The antibody Fv covered a patch of short β-strands and connecting loops on a cupin type-2 domain-containing protein from Pseudomonadota. All structures and binding changes described here were predicted by computation, and none was measured.

Target sequence: MKEGKRELRLEGIQSETVMDGADMRARVYTLAAGQRIPWHYHSKIADAFFCLDGPMVVETRAPGAKHLLHAGDRCTVPPMTAHCVYGANDGSCKYLILQGVGEYDNHAVGG

Starting Fv: VH: EVQLVESGGGLVQPGGSLRLSCAASGFTLSDYLMHWVRQAPGKGLEWVASIFASRSYTSYADSVKGRFTISADTSKNTAYLQMNSLRAEDTAVYYCARELFKGDFGIVGGGMAYWGQGTLVTVSS VL: DIQMTQSPSSLSASVGDRVTITCRASQSNRDGTLAWYQQKPGKAPKLLIYSDDYLLSGVPSRFSGSRSGTDFTLTISSLQPEDFATYYCQQDNLGESYTFGQGTKVELK

Predicted structure:
């Protein structure tokens, strides 16, 4: 693993640390209208998304899928799966994300 | 092997009712967004209704709201379309279709990957 | 409500021709998906392309999908006799509605 161990560093995206452990972490993200988490993947960990205020979309590649989540819905993105997160129809959203189990990294990809 | 088998079509007078069934096998019906899509003779495809039984989610085309009801019996792995107040323009082959991706705890779109062979509904005097 | 305008409504082509069919969404469906279907007379539709441009497993590689803004394109790179059919696009507005284009009949000349 060479260059993929960077933290997500998007200006203006609200995040709140809920818990940090040795090999996983929990965060709450708030995306304003039009904001999105850009395309990326993790090499070792999964992302478990729990929608708190939706609707929101978790979009993946390989397979190409769009997961629509309302409040109370969830989905999990496995390691090595590129994904992008945004509020549905360019709206706002809020979600809890559990990231683990393992060392966090972030590999930005195009798109 | 994923299979969808529609039944319940037939000839009915205007104002009548029919109940269509879509028996699913090879997968758990409540894990997927399920659709009814119809095709009038010589015409294109028209979406009718959808159900995601795990979340009690339903949606309907404007042309059928208030007249048609989509439902599911998960113990029988079967979806239903109750059609009331039938009109001549409801004459069509009715297909049952399943989305490609499992929608475990949220709705997943992408495309209607599995289709039944359809059941004909004819509404005429 | 997103309208799908499909063009052309019909075309005639020879075996080996490149065929292009276009669907236009009335507004951006960035958050929705678009699928392409093939239908032969007397048969149920068959999914070809899902999620805009992903080829469903088992569909010949001569089929491809693409997106440019609100325009979506199905291309058959070298038409085969078995490709004589009607083609439909279909948008998914994140589970709210599922609008089909009116179809394109491809006739083998």
């Amino acid at each position: 693993m060479k260059e993929g161990k960077r933290e997500l560093r998007l200006e203006g995206i609200q995040s709140e640390t809920v818990m940090d452990g040795a090999d996983m972490r929990a965060r709450v993200y708030t995306l304003a209208a039009g904001q999105r988490i850009p395309w990326h993947y993790h090499s070792k960990i999964a992302d478990a998304f729990f929608c708190l205020d939706g609707p929101m979309v978790v979009e993946t590649r390989a397979p190409g899928a769009k997961h629509l989540l309302h409040a109370g819905d969830r989905c999990t993105v496995p390691p090595m799966t590129a994904h992008c997160v945004y509020g549905a129809n360019d709206g706002s959203c809020k979600y809890l994300i559990l990231q683990g189990v393992g060392e966090y990294d972030n590999h930005a990809v195009g798109g | 092997e994923v299979q969808l088998v529609e039944s319940g079509g037939g000839l009915v007078q205007p104002g009548g009712s029919l109940r269509l069934s879509c028996a699913a096998s090879g997968f758990t019906l409540s894990d997927y967004l399920m659709h009814w899509v119809r095709q009038a003779p010589g015409k294109g495809l028209e979406w009718v209704a959808s159900i995601f039984a795990s979340r009690s989610y339903t949606s309907y085309a404007d042309s059928v709201k208030g007249r048609f009801t989509i439902s599911a019996d998960t113990s029988k792995n079967t979806a239903y379309l109750q059609m009331n107040s039938l009109r001549a323009e409801d004459t069509a082959v009715y297909y049952c279709a399943r989305e490609l991706f499992k929608g475990d705890f949220g709705i997943v779109g992408g495309g209607m990957a599995y289709w039944g062979q359809g059941t004909l509904v004819t509404v005429s005097s | 409500d997103i309208q799908m305008t499909q063009s052309p409504s019909s075309l005639s082509a020879s075996v080996g021709d490149r065929v292009t069919i276009t669907c236009r969404a009335s507004q951006s469906n960035r958050d929705g998906t678009l699928a392409w279907y093939q239908q032969k007379p007397g048969k149920a539709p068959k999914l070809l392309i899902y999620s805009d441009d992903y080829l469903l497993s088992g569909v010949p590689s001569r089929f491809s999908g693409s997106r440019s803004g609100t325009d979506f394109t199905l291309t058959i790179s070298s038409l085969q006799p078995e490709d004589f059919a009607t083609y439909y696009c279909q948008q998914d507005n994140l589970g709210e509605s599922y609008t089909f284009g009116q179809g394109t009949k491809v006739e083998l000349k």

Residues were numbered sequentially along each chain. At the outset, the heavy-chain CDR-H3 formed backbone hydrogen bonds with the target strands carrying L68 and R74, while the light chain covered the target's G64 loop and reached across K66 to N89. Each mutant was made from, and compared with, the best design so far, termed the template.

Light-chain S51, in CDR-L2, hydrogen-bonded to the backbone of target G64. The mutant carrying S51F was predicted to fall far short of the template in binding. It could not be placed reliably on the target. Phenylalanine lacks a hydroxyl, and its ring was probably too large for a site so near the target backbone.

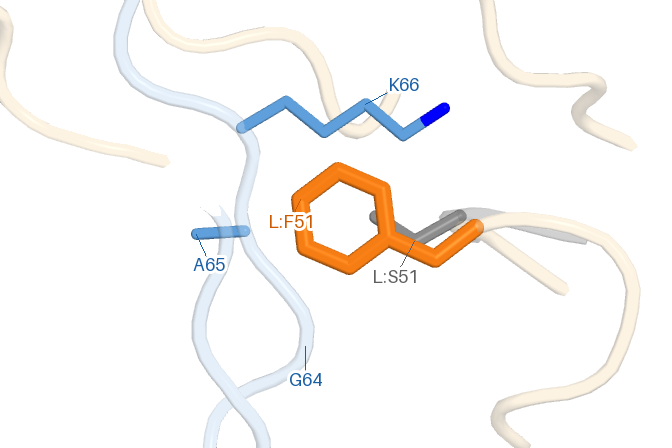
Light-chain S51F, overlaid on the earlier design's pose near target G64, A65 and K66, with the old side chain gray, the new one orange and target residues blue. These views use one predicted model apiece and draw its polar contacts as dashes; a bond that most other predictions lack is treated as absent in the text.

The change Y50F affected a light-chain framework tyrosine that rested against target G64. So edited, the Fv was expected to bind less strongly. Its position on the target was uncertain. Only the hydroxyl had been removed, suggesting that this group mattered, although the original contacts did not reveal how.

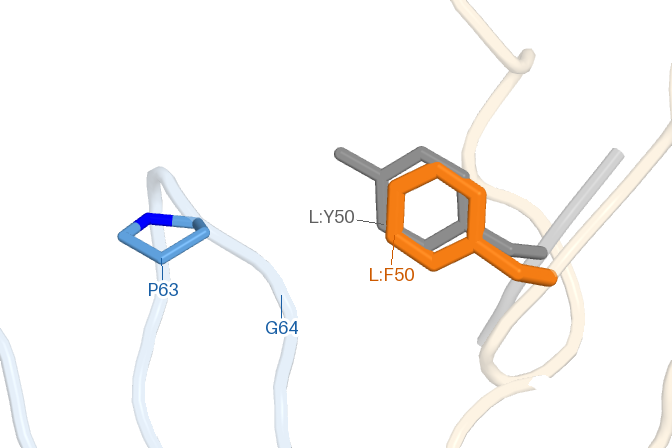
Light-chain Y50F beside target P63 and G64.

Heavy-chain V108, in CDR-H3, lay against target H67. When V108S was introduced, predicted binding declined. No dependable binding geometry emerged. Serine offers less nonpolar surface than valine and favors an extended backbone less, either of which could have loosened the fit against this strand.

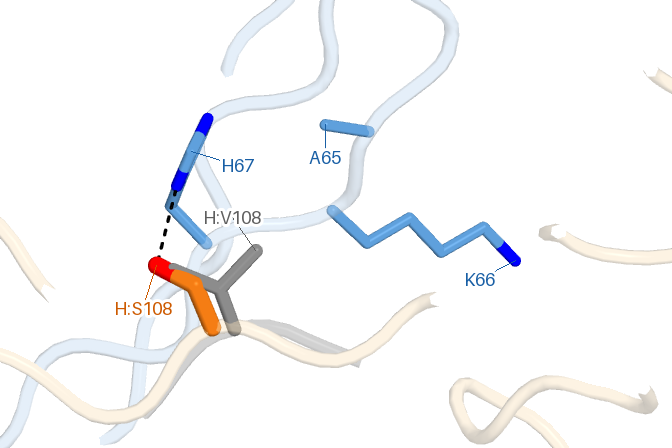
Heavy-chain V108S with target A65, K66 and H67.

Light-chain N29, in CDR-L1, had no persistent contact with the target. The change N29L gave a large loss of predicted affinity, and the arrangement of the complex was left unresolved. The contacts offered no explanation, though the polar amide may have helped to shape a loop whose nearby residues did touch the target.

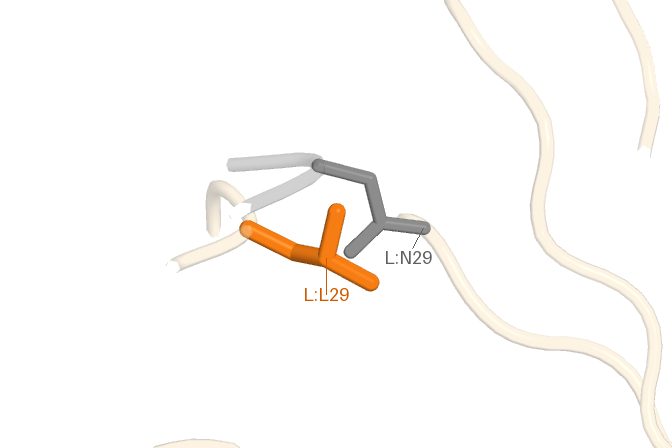
Light-chain N29L, with no target residue close enough to be drawn.

In the same loop, light-chain D31 leaned on target Y86 and A88 and hydrogen-bonded to the backbone of N89. The D31S mutant was predicted to be about as tight a binder as the template. Serine lost the Y86 contact but kept those with A88 and N89, so a small, neutral polar group appeared sufficient. The template was retained.

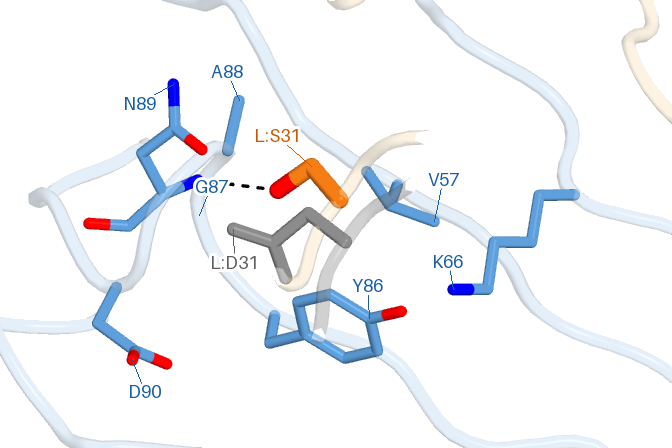
Light-chain D31S among target V57, K66 and Y86 through D90.

Heavy-chain V108, the valine against target H67, was also changed to phenylalanine. The Fv carrying V108F greatly underperformed the template in predicted binding. It had no well-defined placement. Taken with the serine result, this suggested a need for a side chain that was both nonpolar and compact.

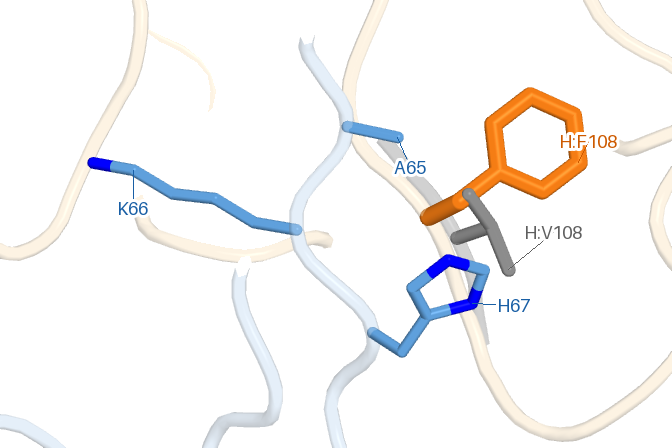
Heavy-chain V108F near target A65, K66 and H67.

Light-chain T33, in CDR-L1, packed against target K66. With T33A, the Fv was expected to bind about as strongly as before. Alanine only grazed the lysine, implying that threonine's packing brought little net benefit. The change was not kept.

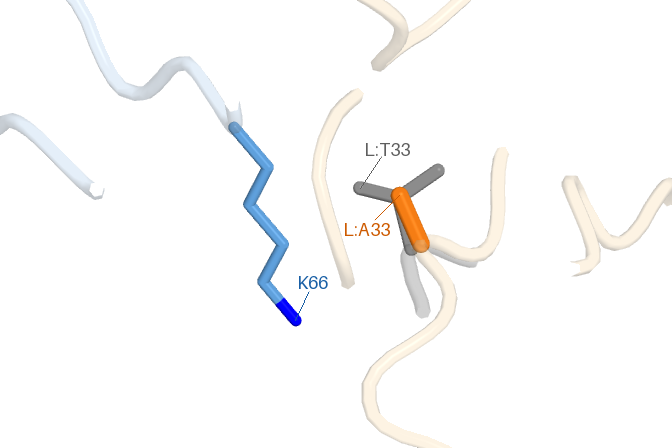
Light-chain T33A next to target K66.

Light-chain Y54, in CDR-L2, covered target G64. On introduction of Y54R, modelled binding fell sharply, and no trustworthy orientation was found. Glycine leaves the backbone exposed to close packing, and a flexible, charged arginine probably suited that surface poorly. Repulsion from nearby target R61 may have contributed.

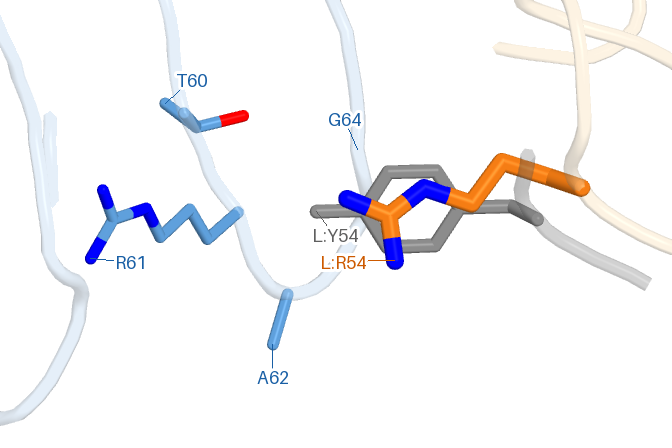
Light-chain Y54R facing target T60, R61, A62 and G64.

Light-chain T33, which lay on target K66, was next changed to serine. T33S produced a gain in predicted affinity and became the template. Serine itself scarcely reached K66, but heavy-chain Y57 now packed against target H70 and hydrogen-bonded to D73. Since alanine had made no clear difference, keeping the hydroxyl while shedding the methyl may have let the Fv settle differently. The local contacts alone did not account for the gain.

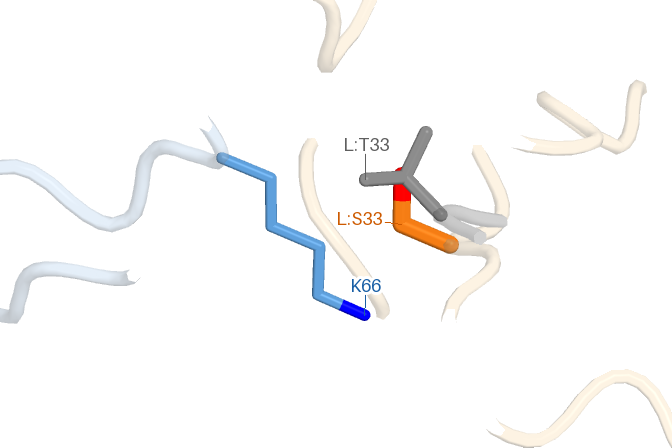
Light-chain T33S alongside target K66.

Heavy-chain G109, in CDR-H3, shared a backbone hydrogen bond with target K66. The G109I mutant was predicted to be a tighter binder than the template and replaced it, carrying T33S forward. The backbone bond persisted, while heavy-chain Y57 lost its contact with target H70. Isoleucine made no new target contact, so the benefit plausibly came from a β-branched residue holding the loop in an extended conformation suited to strand pairing.

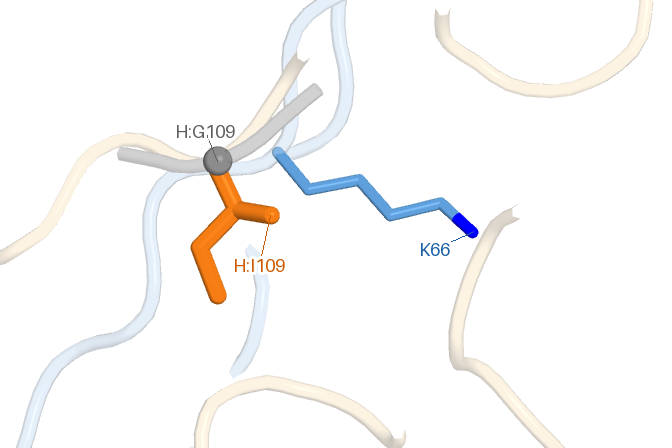
Heavy-chain G109I opposite target K66.

In this template, heavy-chain V108 still rested on target H67, and V108F was tested again. The mutant was predicted to bind far more weakly than the template. The ring touched both target A65 and H67, but heavy-chain F101 no longer packed on target G64, nor heavy-chain Y57 on target D73. The added bulk apparently gained local contact at the expense of the wider fit.

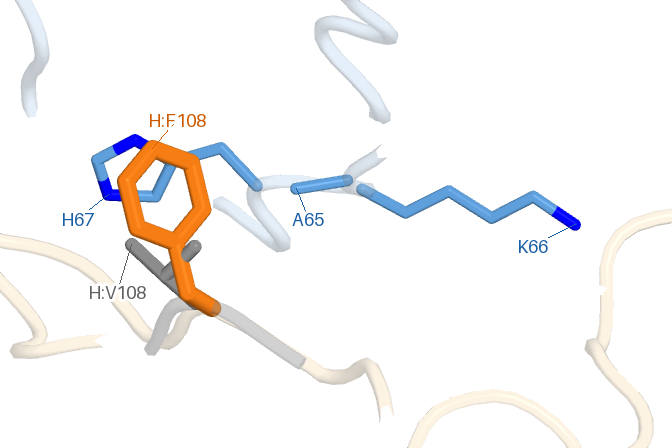
Heavy-chain V108F, in the later template, with target A65, K66 and H67.

Light-chain Y54, lying over target G64, was changed to leucine. With Y54L, the Fv was expected to bind about as well as the template, which was retained. Leucine preserved the packing, although the hydrogen bond from light-chain S51 to the G64 backbone disappeared. Set against the earlier arginine mutant, this suggested that hydrophobic cover mattered more than aromaticity.

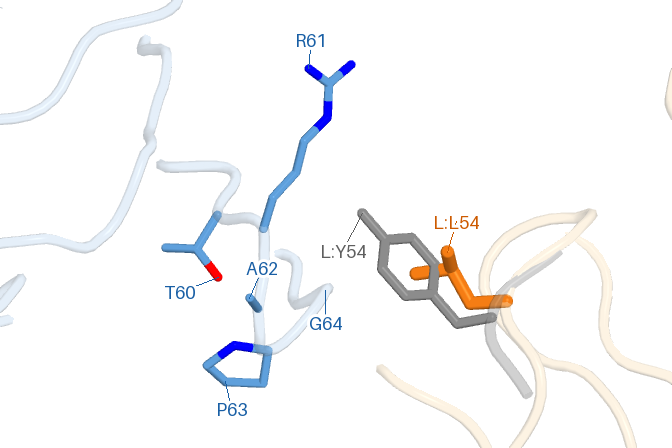
Light-chain Y54L beside the target segment from T60 to G64.

Heavy-chain R55, in CDR-H2, formed a salt bridge with target D73. When R55Y was introduced, predicted binding weakened. The tyrosine packed against D73, while heavy-chain Y57 ceased to do so. A neutral ring was presumably a poor substitute for a positive charge opposite a carboxylate.

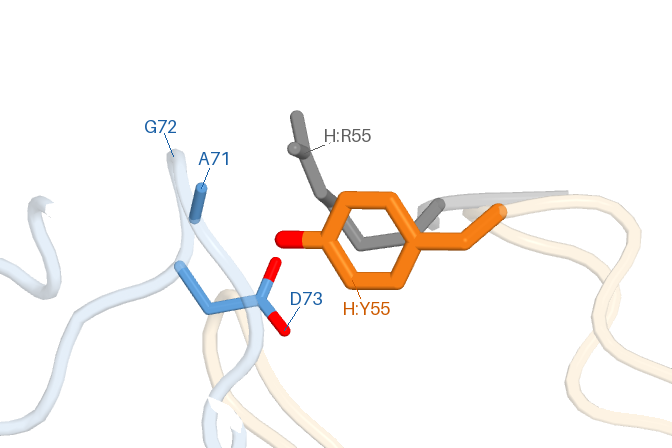
Heavy-chain R55Y near target A71, G72 and D73.

In the current template, light-chain D31 formed a salt bridge with target R36, packed on Y86, and hydrogen-bonded to K66 and N89. The change D31Q left predicted affinity about level and was not adopted. Glutamine lost the salt bridge but kept the Y86 packing, the K66 bond and the bond to the N89 backbone; it also packed on N89 and hydrogen-bonded to D90. Elsewhere, light-chain S51 gained packing on target G64, and light-chain Y54 a hydrogen bond to the backbone of target A62. As with serine, polarity seemed to suffice without charge.

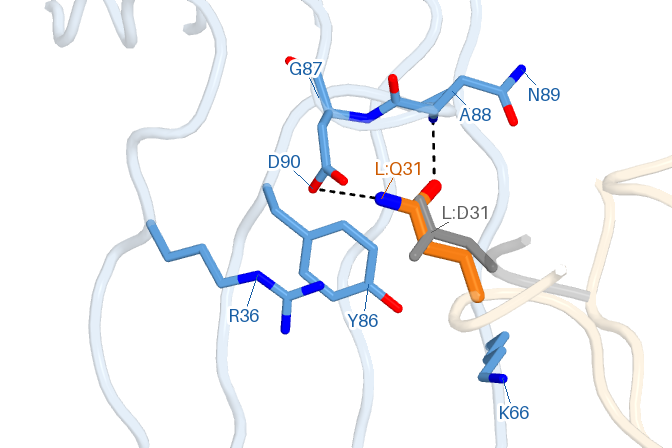
Light-chain D31Q among target R36, K66 and Y86 through D90.

Heavy-chain D104, in CDR-H3, only brushed target R74, C75 and T76. The D104N mutant was modelled as roughly as tight a binder as the template, which stayed in place. Asparagine made no lasting contact, suggesting that the aspartate's charge had contributed little despite the nearby arginine.

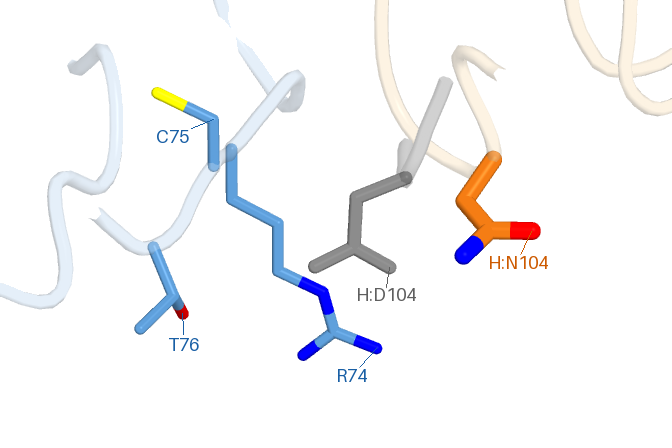
Heavy-chain D104N near target R74, C75 and T76.

Heavy-chain R55, the salt-bridge partner of target D73, was also changed to glycine. The Fv carrying R55G underperformed the template in predicted binding. Glycine made no sustained target contact, and heavy-chain Y57 lost both its hydrogen bond and its packing with D73; new packing of heavy-chain I107 on target L68 did not compensate. Together with the tyrosine mutant, this suggested that arginine both paired with D73 and helped to seat Y57.

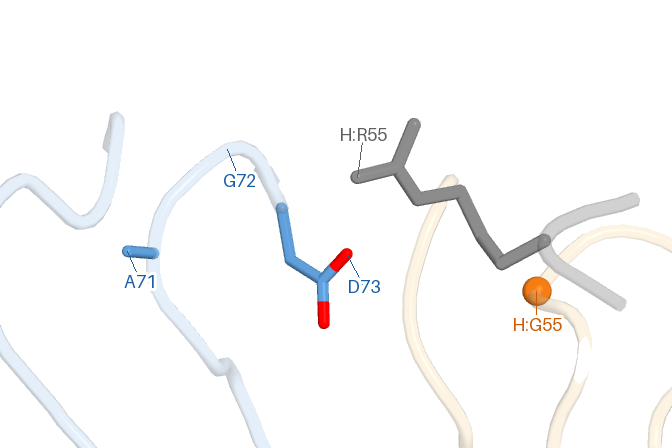
Heavy-chain R55G with target A71, G72 and D73.

The best design overall combined light-chain T33S with heavy-chain G109I. It was predicted to bind far better than the starting Fv, with moderate confidence in the modelled interface.

Final Fv: VH: EVQLVESGGGLVQPGGSLRLSCAASGFTLSDYLMHWVRQAPGKGLEWVASIFASRSYTSYADSVKGRFTISADTSKNTAYLQMNSLRAEDTAVYYCARELFKGDFGIVIGGMAYWGQGTLVTVSS VL: DIQMTQSPSSLSASVGDRVTITCRASQSNRDGSLAWYQQKPGKAPKLLIYSDDYLLSGVPSRFSGSRSGTDFTLTISSLQPEDFATYYCQQDNLGESYTFGQGTKVELK

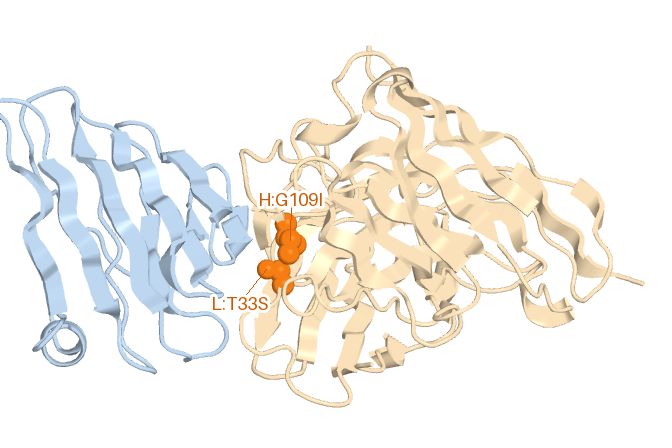
The final complex, with the target pale blue, the Fv pale orange and the side chains that differ from the start as orange spheres.

For this target, the predictions favored a CDR-H3 that paired with exposed strand backbone, through heavy-chain F105 with target R74, I107 with L68 and I109 with K66. Isoleucine was preferred to glycine at heavy-chain 109, and compact, nonpolar valine suited position 108 against target H67. Target D73 was best met by a positive charge at heavy-chain 55, supported by Y57. The target's G64 loop favored close cover from heavy-chain F101, which was not varied, and from the light chain: tyrosine at 50, small serine at 51, and tyrosine or leucine at 54. In CDR-L1, serine was preferred at 33, while 31 accepted aspartate, serine or glutamine beside target N89.

The predictions disfavored aromatic bulk at light-chain 51 and heavy-chain 108, serine at heavy-chain 108, and arginine at light-chain 54. They also argued against removing the hydroxyl of light-chain Y50, giving up the salt bridge to target D73, or placing leucine at light-chain 29, even though that position lay outside the direct interface.